Designing a minibinder against an Immunity protein 35 domain

The target is an Immunity protein 35 domain-containing protein from Eubacteriales.

Target sequence: MEMLDFNTACEMAKKNLVKQEYKNGIDGIYDLGDKWLFFGRMFDIGVPDYGNTPITIDKDTGEIADYPLSDVDNFDRYYVAEEIRIPKEFEIVD

Starting binder, 88 residues: PSEFEILREKVERLEELLEEVRALGRPEDREKLEEIAYLIERIRSAVERVEAEGSEEAEEEFAASREGKVLDRLADNLIDDLERRRNQ

Modelled complex:
Amino acid sequence: MEMLDFNTACEMAKKNLVKQEYKNGIDGIYDLGDKWLFFGRMFDIGVPDYGNTPITIDKDTGEIADYPLSDVDNFDRYYVAEEIRIPKEFEIVD
Amino acid sequence: PSEFEILREKVERLEELLEEVRALGRPEDREKLEEIAYLIERIRSAVERVEAEGSEEAEEEFAASREGKVLDRLADNLIDDLERRRNQ
């Protein structure tokens, strides 16, 4: 029953996002309390990135799930969530 | 186009997509489409409030704000959801 390390969660998130189609990696991180929320980036900065469904990683179990914002409860949690600075090693480089 | 203009265009696209998916008449979509319509209205209301201020400075400030960025991401997610439903 150990909390998942944040840098480990970032590695897991990047791998998952890149595998899906978000080749540029992590574009945003938010704290939902029990989970971290990660946004990916498919296209260059400034190009609309339709289909950008974020994922969550459970802080206790490491479970990864899609987090569609078309769910009002999901959006409301995201709306008020604290933004976490993306660690430098995971920042998108343009 | 400015970031604010891009968001305005997304709202117009969302309203078009919502009408297209509604026209399919699928019962399984009915409740979700009402939820999506509610979310689109939240974006539209924010855009209209900023437009009522009548200045490019207000538009730039909004687009850079937390609310503006959150609503832009919401718009992207809704476009994906509606396009997926339209194409099924």

All structures and binding outcomes here are computed predictions, not measurements.

What is the expected binding outcome of K69→R + N77→D in the starting binder, our first parent?

Prediction: Probably diminished binding. Both sit in helix 4. R69 gains a salt bridge to target E83. D77 trades asparagine's hydrogen bond to the target's N52 backbone for bonds to T53 and the S70 backbone, while binder R73 loses its bonds to target Y30 and Y78. Acidic side chains may suit these loops poorly, but neither mutation is isolated.

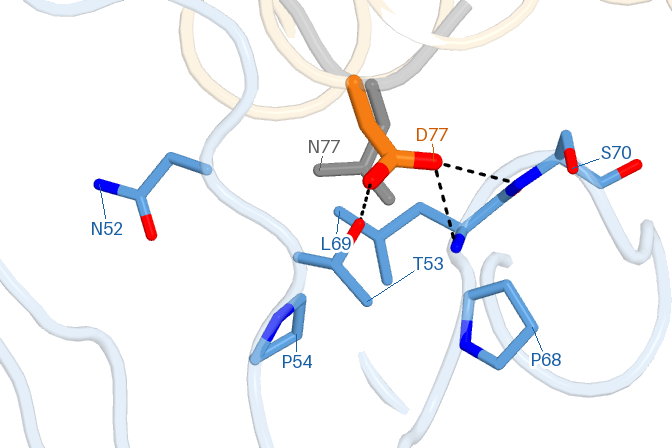
N77→D by target N52, T53, L69 and S70, with the old side chain gray, the new one orange and target residues blue. Throughout, dashed lines are the polar contacts of just the one model drawn; the text goes by what most predictions agree on, which may be fewer bonds.

Frankly, is K32→R + K69→I bad news for binding?

Prediction: Yes, binding suffers. In helix 2, arginine keeps lysine's hydrogen bond to the target's S70 backbone, and I69, like K69, only grazes the target. Binder R73 again loses its bond to target Y78, which may contribute.

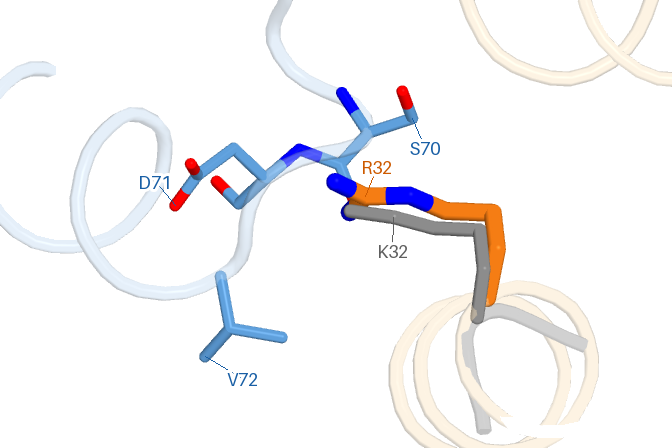
K32→R by target S70, D71 and V72.

Which better describes the D76→N mutant: a stronger binder than the parent, or a weaker one?

Prediction: A stronger binder. On helix 4, aspartate hardly reaches the target's D49 to G51 loop. Asparagine hydrogen-bonds to the D49 backbone and rests against Y50. The amide can donate a hydrogen bond, and it probably also relieves repulsion from acidic D49. This mutant becomes the parent.

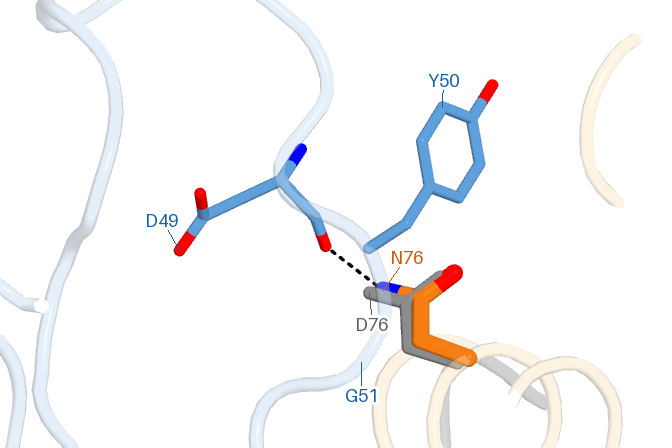
D76→N by target D49, Y50 and G51.

Would R73→H leave the binder holding the target any differently from the parent?

Prediction: Yes, far more weakly. From helix 4, arginine forms a salt bridge and a backbone hydrogen bond with target D27, bonds to Y30 and Y78, and lies against F39 and Y78. The shorter, mostly neutral histidine keeps only the F39 contact and the Y78 bond. The lost reach and charge seem costly in this parent.

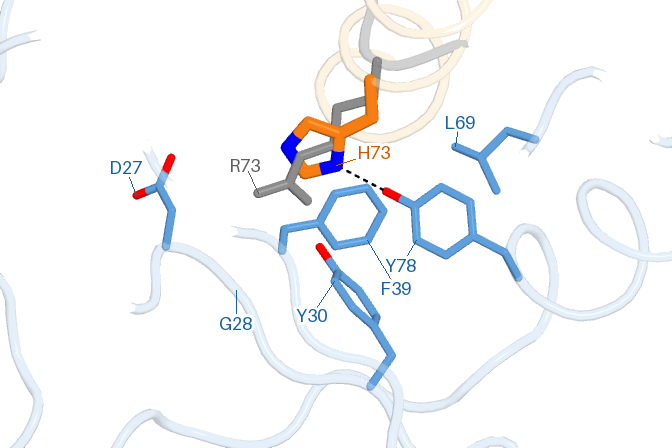
R73→H among target D27, Y30, F39 and Y78.

Is the R22→Q + L71→Y mutant a stronger or weaker binder than the parent?

Prediction: Stronger. Position 22, in helix 1, has no lasting target contact with either residue. In helix 4, leucine only brushes target F75, whereas tyrosine settles against both F75 and Y79. Added aromatic packing is the likelier explanation, though the mutations are not tested apart. Both pass into the new parent.

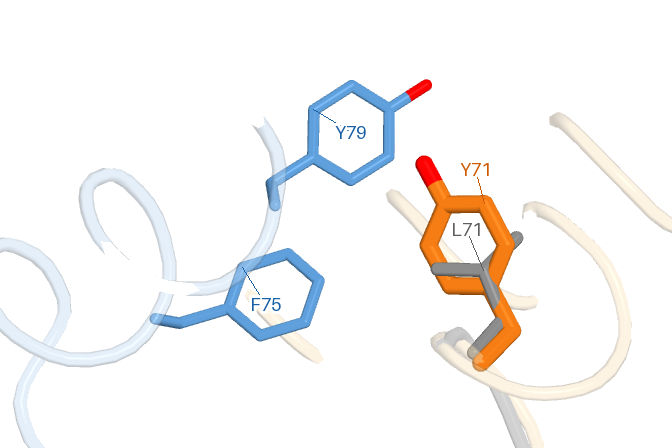
L71→Y against target F75 and Y79.

What is your verdict on E67→D: a help, a hindrance, or neither for binding?

Prediction: Neither, really. Both acids hydrogen-bond to target Y79 and lie against it, so this helix 4 position appears to tolerate a shorter side chain. The parent keeps E67.

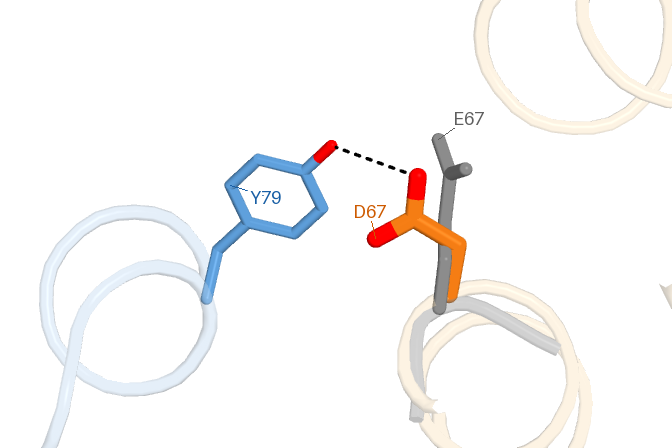
E67→D beside target Y79.

What should we expect of binding after L74→R?

Prediction: Probably greatly diminished binding. Leucine, on helix 4, nestles against target L69 and F75. With arginine, the binder cannot be placed reliably on the target, so there are no new contacts to read. Forcing a long, charged side chain against this hydrophobic patch is the likely problem.

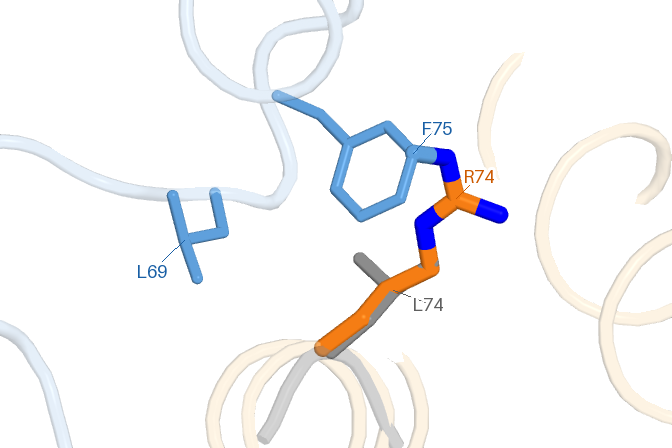
L74→R near target L69 and F75.

Does E35→R + L74→W spell trouble for binding?

Prediction: Yes, binding suffers badly. E35, in helix 2, touches target V72 and lies near the like charge of D71, so arginine looks reasonable on paper. Yet again no trustworthy complex emerges. Tryptophan may be too bulky for leucine's place against target L69 and F75, although the pairing leaves R35's part unknown.

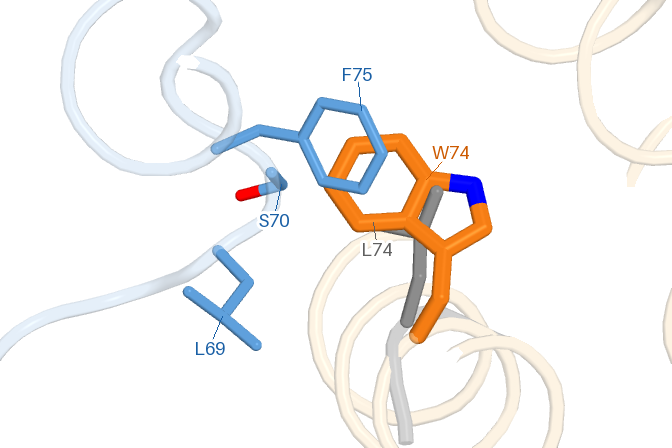
L74→W near target L69, S70 and F75.

Is E15→R + K69→T + E83→A better described as strengthening the parent's binding or weakening it?

Prediction: Neither; it binds about equivalently. Binder positions 15, in helix 1, and 83, in helix 4, stay clear of the target, and T69 skims target Y78 as lysine does. Little changes at the interface, and the parent stands.

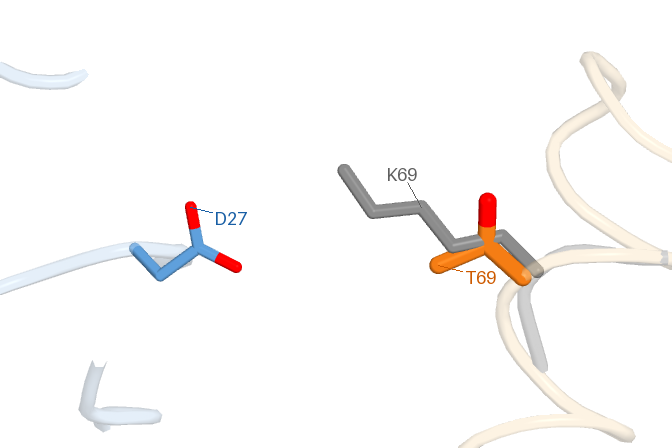
K69→T with target D27.

Would K32→R + Y38→F + L78→M make any difference to binding?

Prediction: Yes, it binds more weakly. R32 touches target S70 but lacks lysine's hydrogen bond to its backbone. F38 in helix 2 and M78 in helix 4 preserve their contacts with target V72 and S70, respectively. Both mutants carrying R32 fare worse, which casts suspicion on it, but it never appears alone.

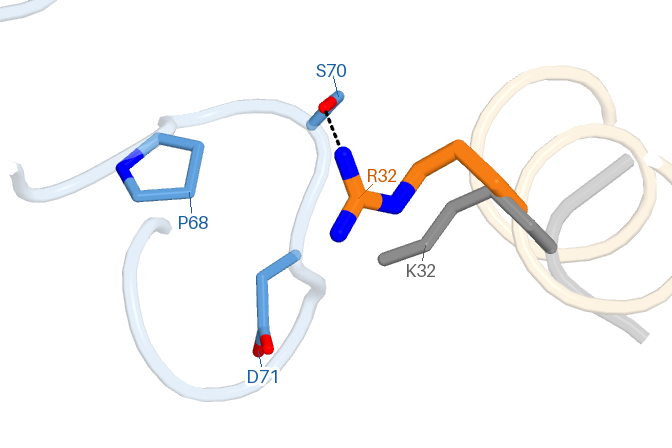
K32→R by target P68, S70 and D71.

Does E15→R + I79→V + D80→G give a stronger or weaker binder than the parent?

Prediction: Stronger. R15 stays away from the target. On helix 4, V79 meets target Y50, which isoleucine does not steadily touch in this parent, and G80 gives up most of aspartate's contact with target G51. Binder R13 and N76 gain packing against target Y50 and D49, respectively. Smaller side chains and one less acid may let this loop settle closer, though the credit cannot be divided. All three join the parent.

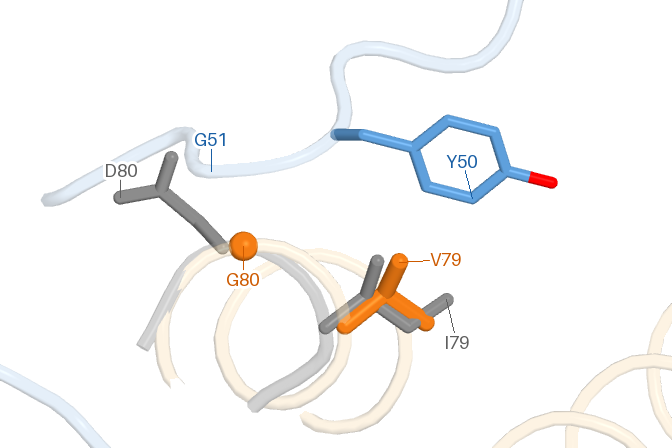
I79→V + D80→G by target Y50 and G51.

How would you judge K10→W + N77→A: help, hindrance, or neither?

Prediction: A major hindrance. In helix 1, lysine lies against target Y50, and tryptophan loses that contact. N77 hydrogen-bonds to target T53 and the backbones of N52, L69 and S70, tying two loops to the binder. Alanine can make none of those side-chain bonds. That is plausibly the larger loss, although W10 may share the blame.

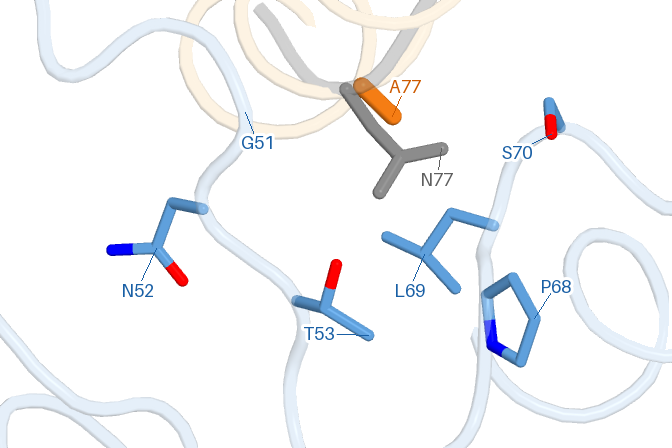
N77→A among target N52, T53, L69 and S70.

What is the expected effect of L74→F on binding?

Prediction: Probably greatly diminished binding. Phenylalanine still contacts target L69 and F75, but binder L39 loses its packing on F75 and binder R73 its bond to target Y78. The ring seems to disturb its neighbors. With arginine and tryptophan also faring poorly, this site appears to want leucine's size and shape as well as its hydrophobicity.

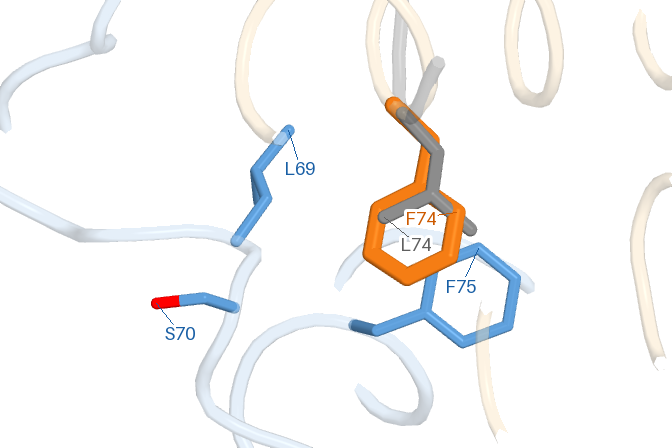
L74→F against target L69, S70 and F75.

Is R13→E + L39→H + R42→W bad news for binding?

Prediction: Yes, binding suffers. In helix 1, E13 gives up arginine's hydrogen bond and most of its contact with target Y50. In helix 2, H39 keeps target V72 and F75 but loses S70, while W42 keeps F75 but forfeits the salt bridge to target D76. Any of these losses could contribute.

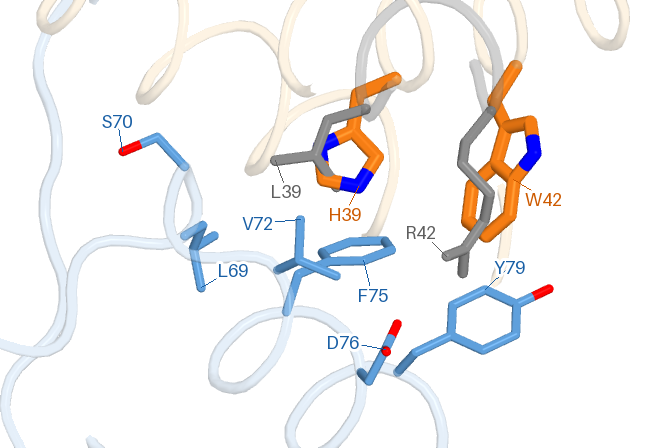
L39→H + R42→W by target S70, V72, F75 and D76.

Which fits the L39→Y mutant: a stronger binder than the parent, or a weaker one?

Prediction: A much weaker one. Like histidine, tyrosine retains target V72 and F75 but loses leucine's contact with S70. In both mutants, binder Y38 also leaves target V72 and binder E67 loses its bond to target Y79. A rigid, polar ring probably fits this spot poorly and shifts the surrounding interface.

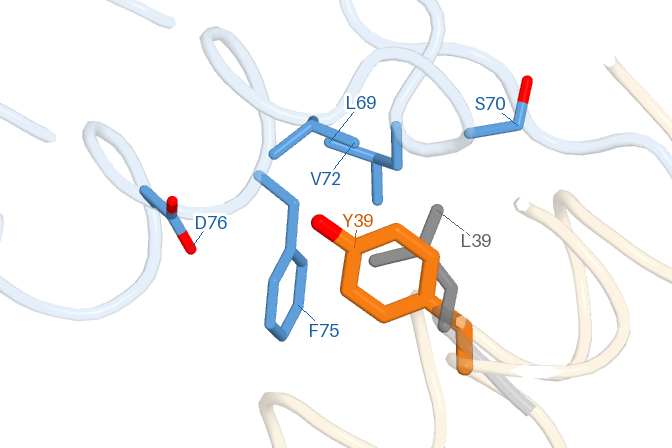
L39→Y by target S70, V72 and F75.

Would R73→H, made in the current parent, change how well it binds?

Prediction: No, essentially not. Histidine lies against target F39 and Y78, without arginine's salt bridge to D27 or its hydrogen bonds to D27, Y30 and Y78. The same mutation is predicted to be very damaging in the earlier parent. Perhaps the mutations adopted since then compensate, but the contacts do not explain the difference. The parent keeps R73.

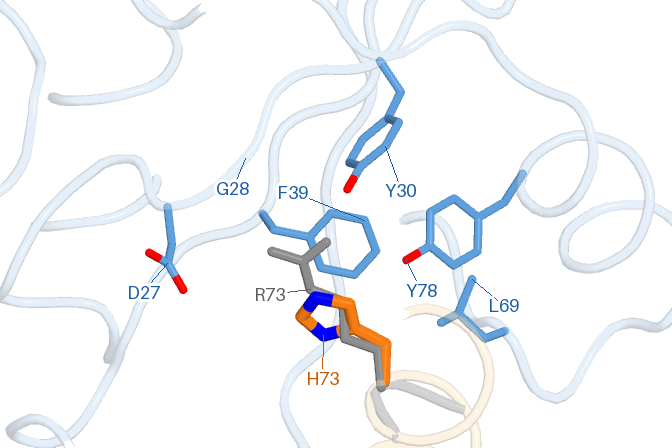
R73→H among target D27, Y30, F39 and Y78.

The best design carries E15→R + R22→Q + L71→Y + D76→N + I79→V + D80→G and is predicted to bind far better than the start, with a confidently modelled interface.

Final sequence: PSEFEILREKVERLRELLEEVQALGRPEDREKLEEIAYLIERIRSAVERVEAEGSEEAEEEFAASREGKVYDRLANNLVGDLERRRNQ

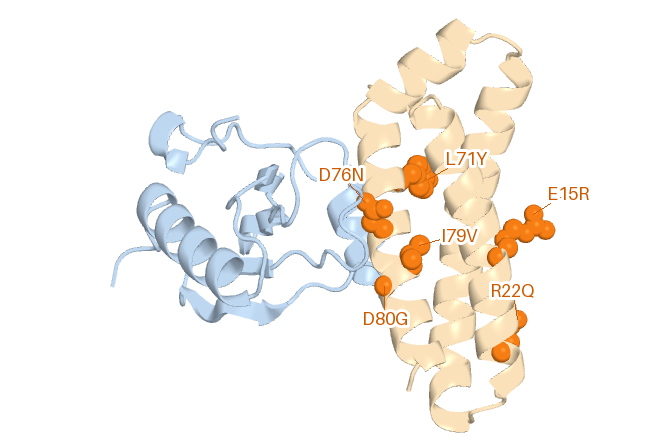
The final complex, with the target pale blue, the binder pale orange and side chains that differ from the start as orange spheres.

So what does this target want? The predictions favor a closely fitted hydrophobic center: binder L74 against target L69 and F75, and binder L39 against target S70, V72 and F75. Binder V70 and the aromatic Y71 extend that packing toward target Y79. Along the target's D49 to T53 loop, they favor neutral amides at binder positions 76 and 77, with N77 also bonding to the target's L69 and S70 backbone, and the smaller V79 and G80, tested only as part of a group.

Around the edge, the favored design keeps K10 and R13 on target Y50, K32 on S70, R42 on D76 and an acid at binder position 67 on Y79. Arginine is the safer choice at binder position 73, facing target D27, though its predicted importance depends on the parent. The predictions argue against rings at binder positions 39 and 74, a charge at 74, acids at 76 and possibly 77, and stripping away the hydrogen bonds of N77.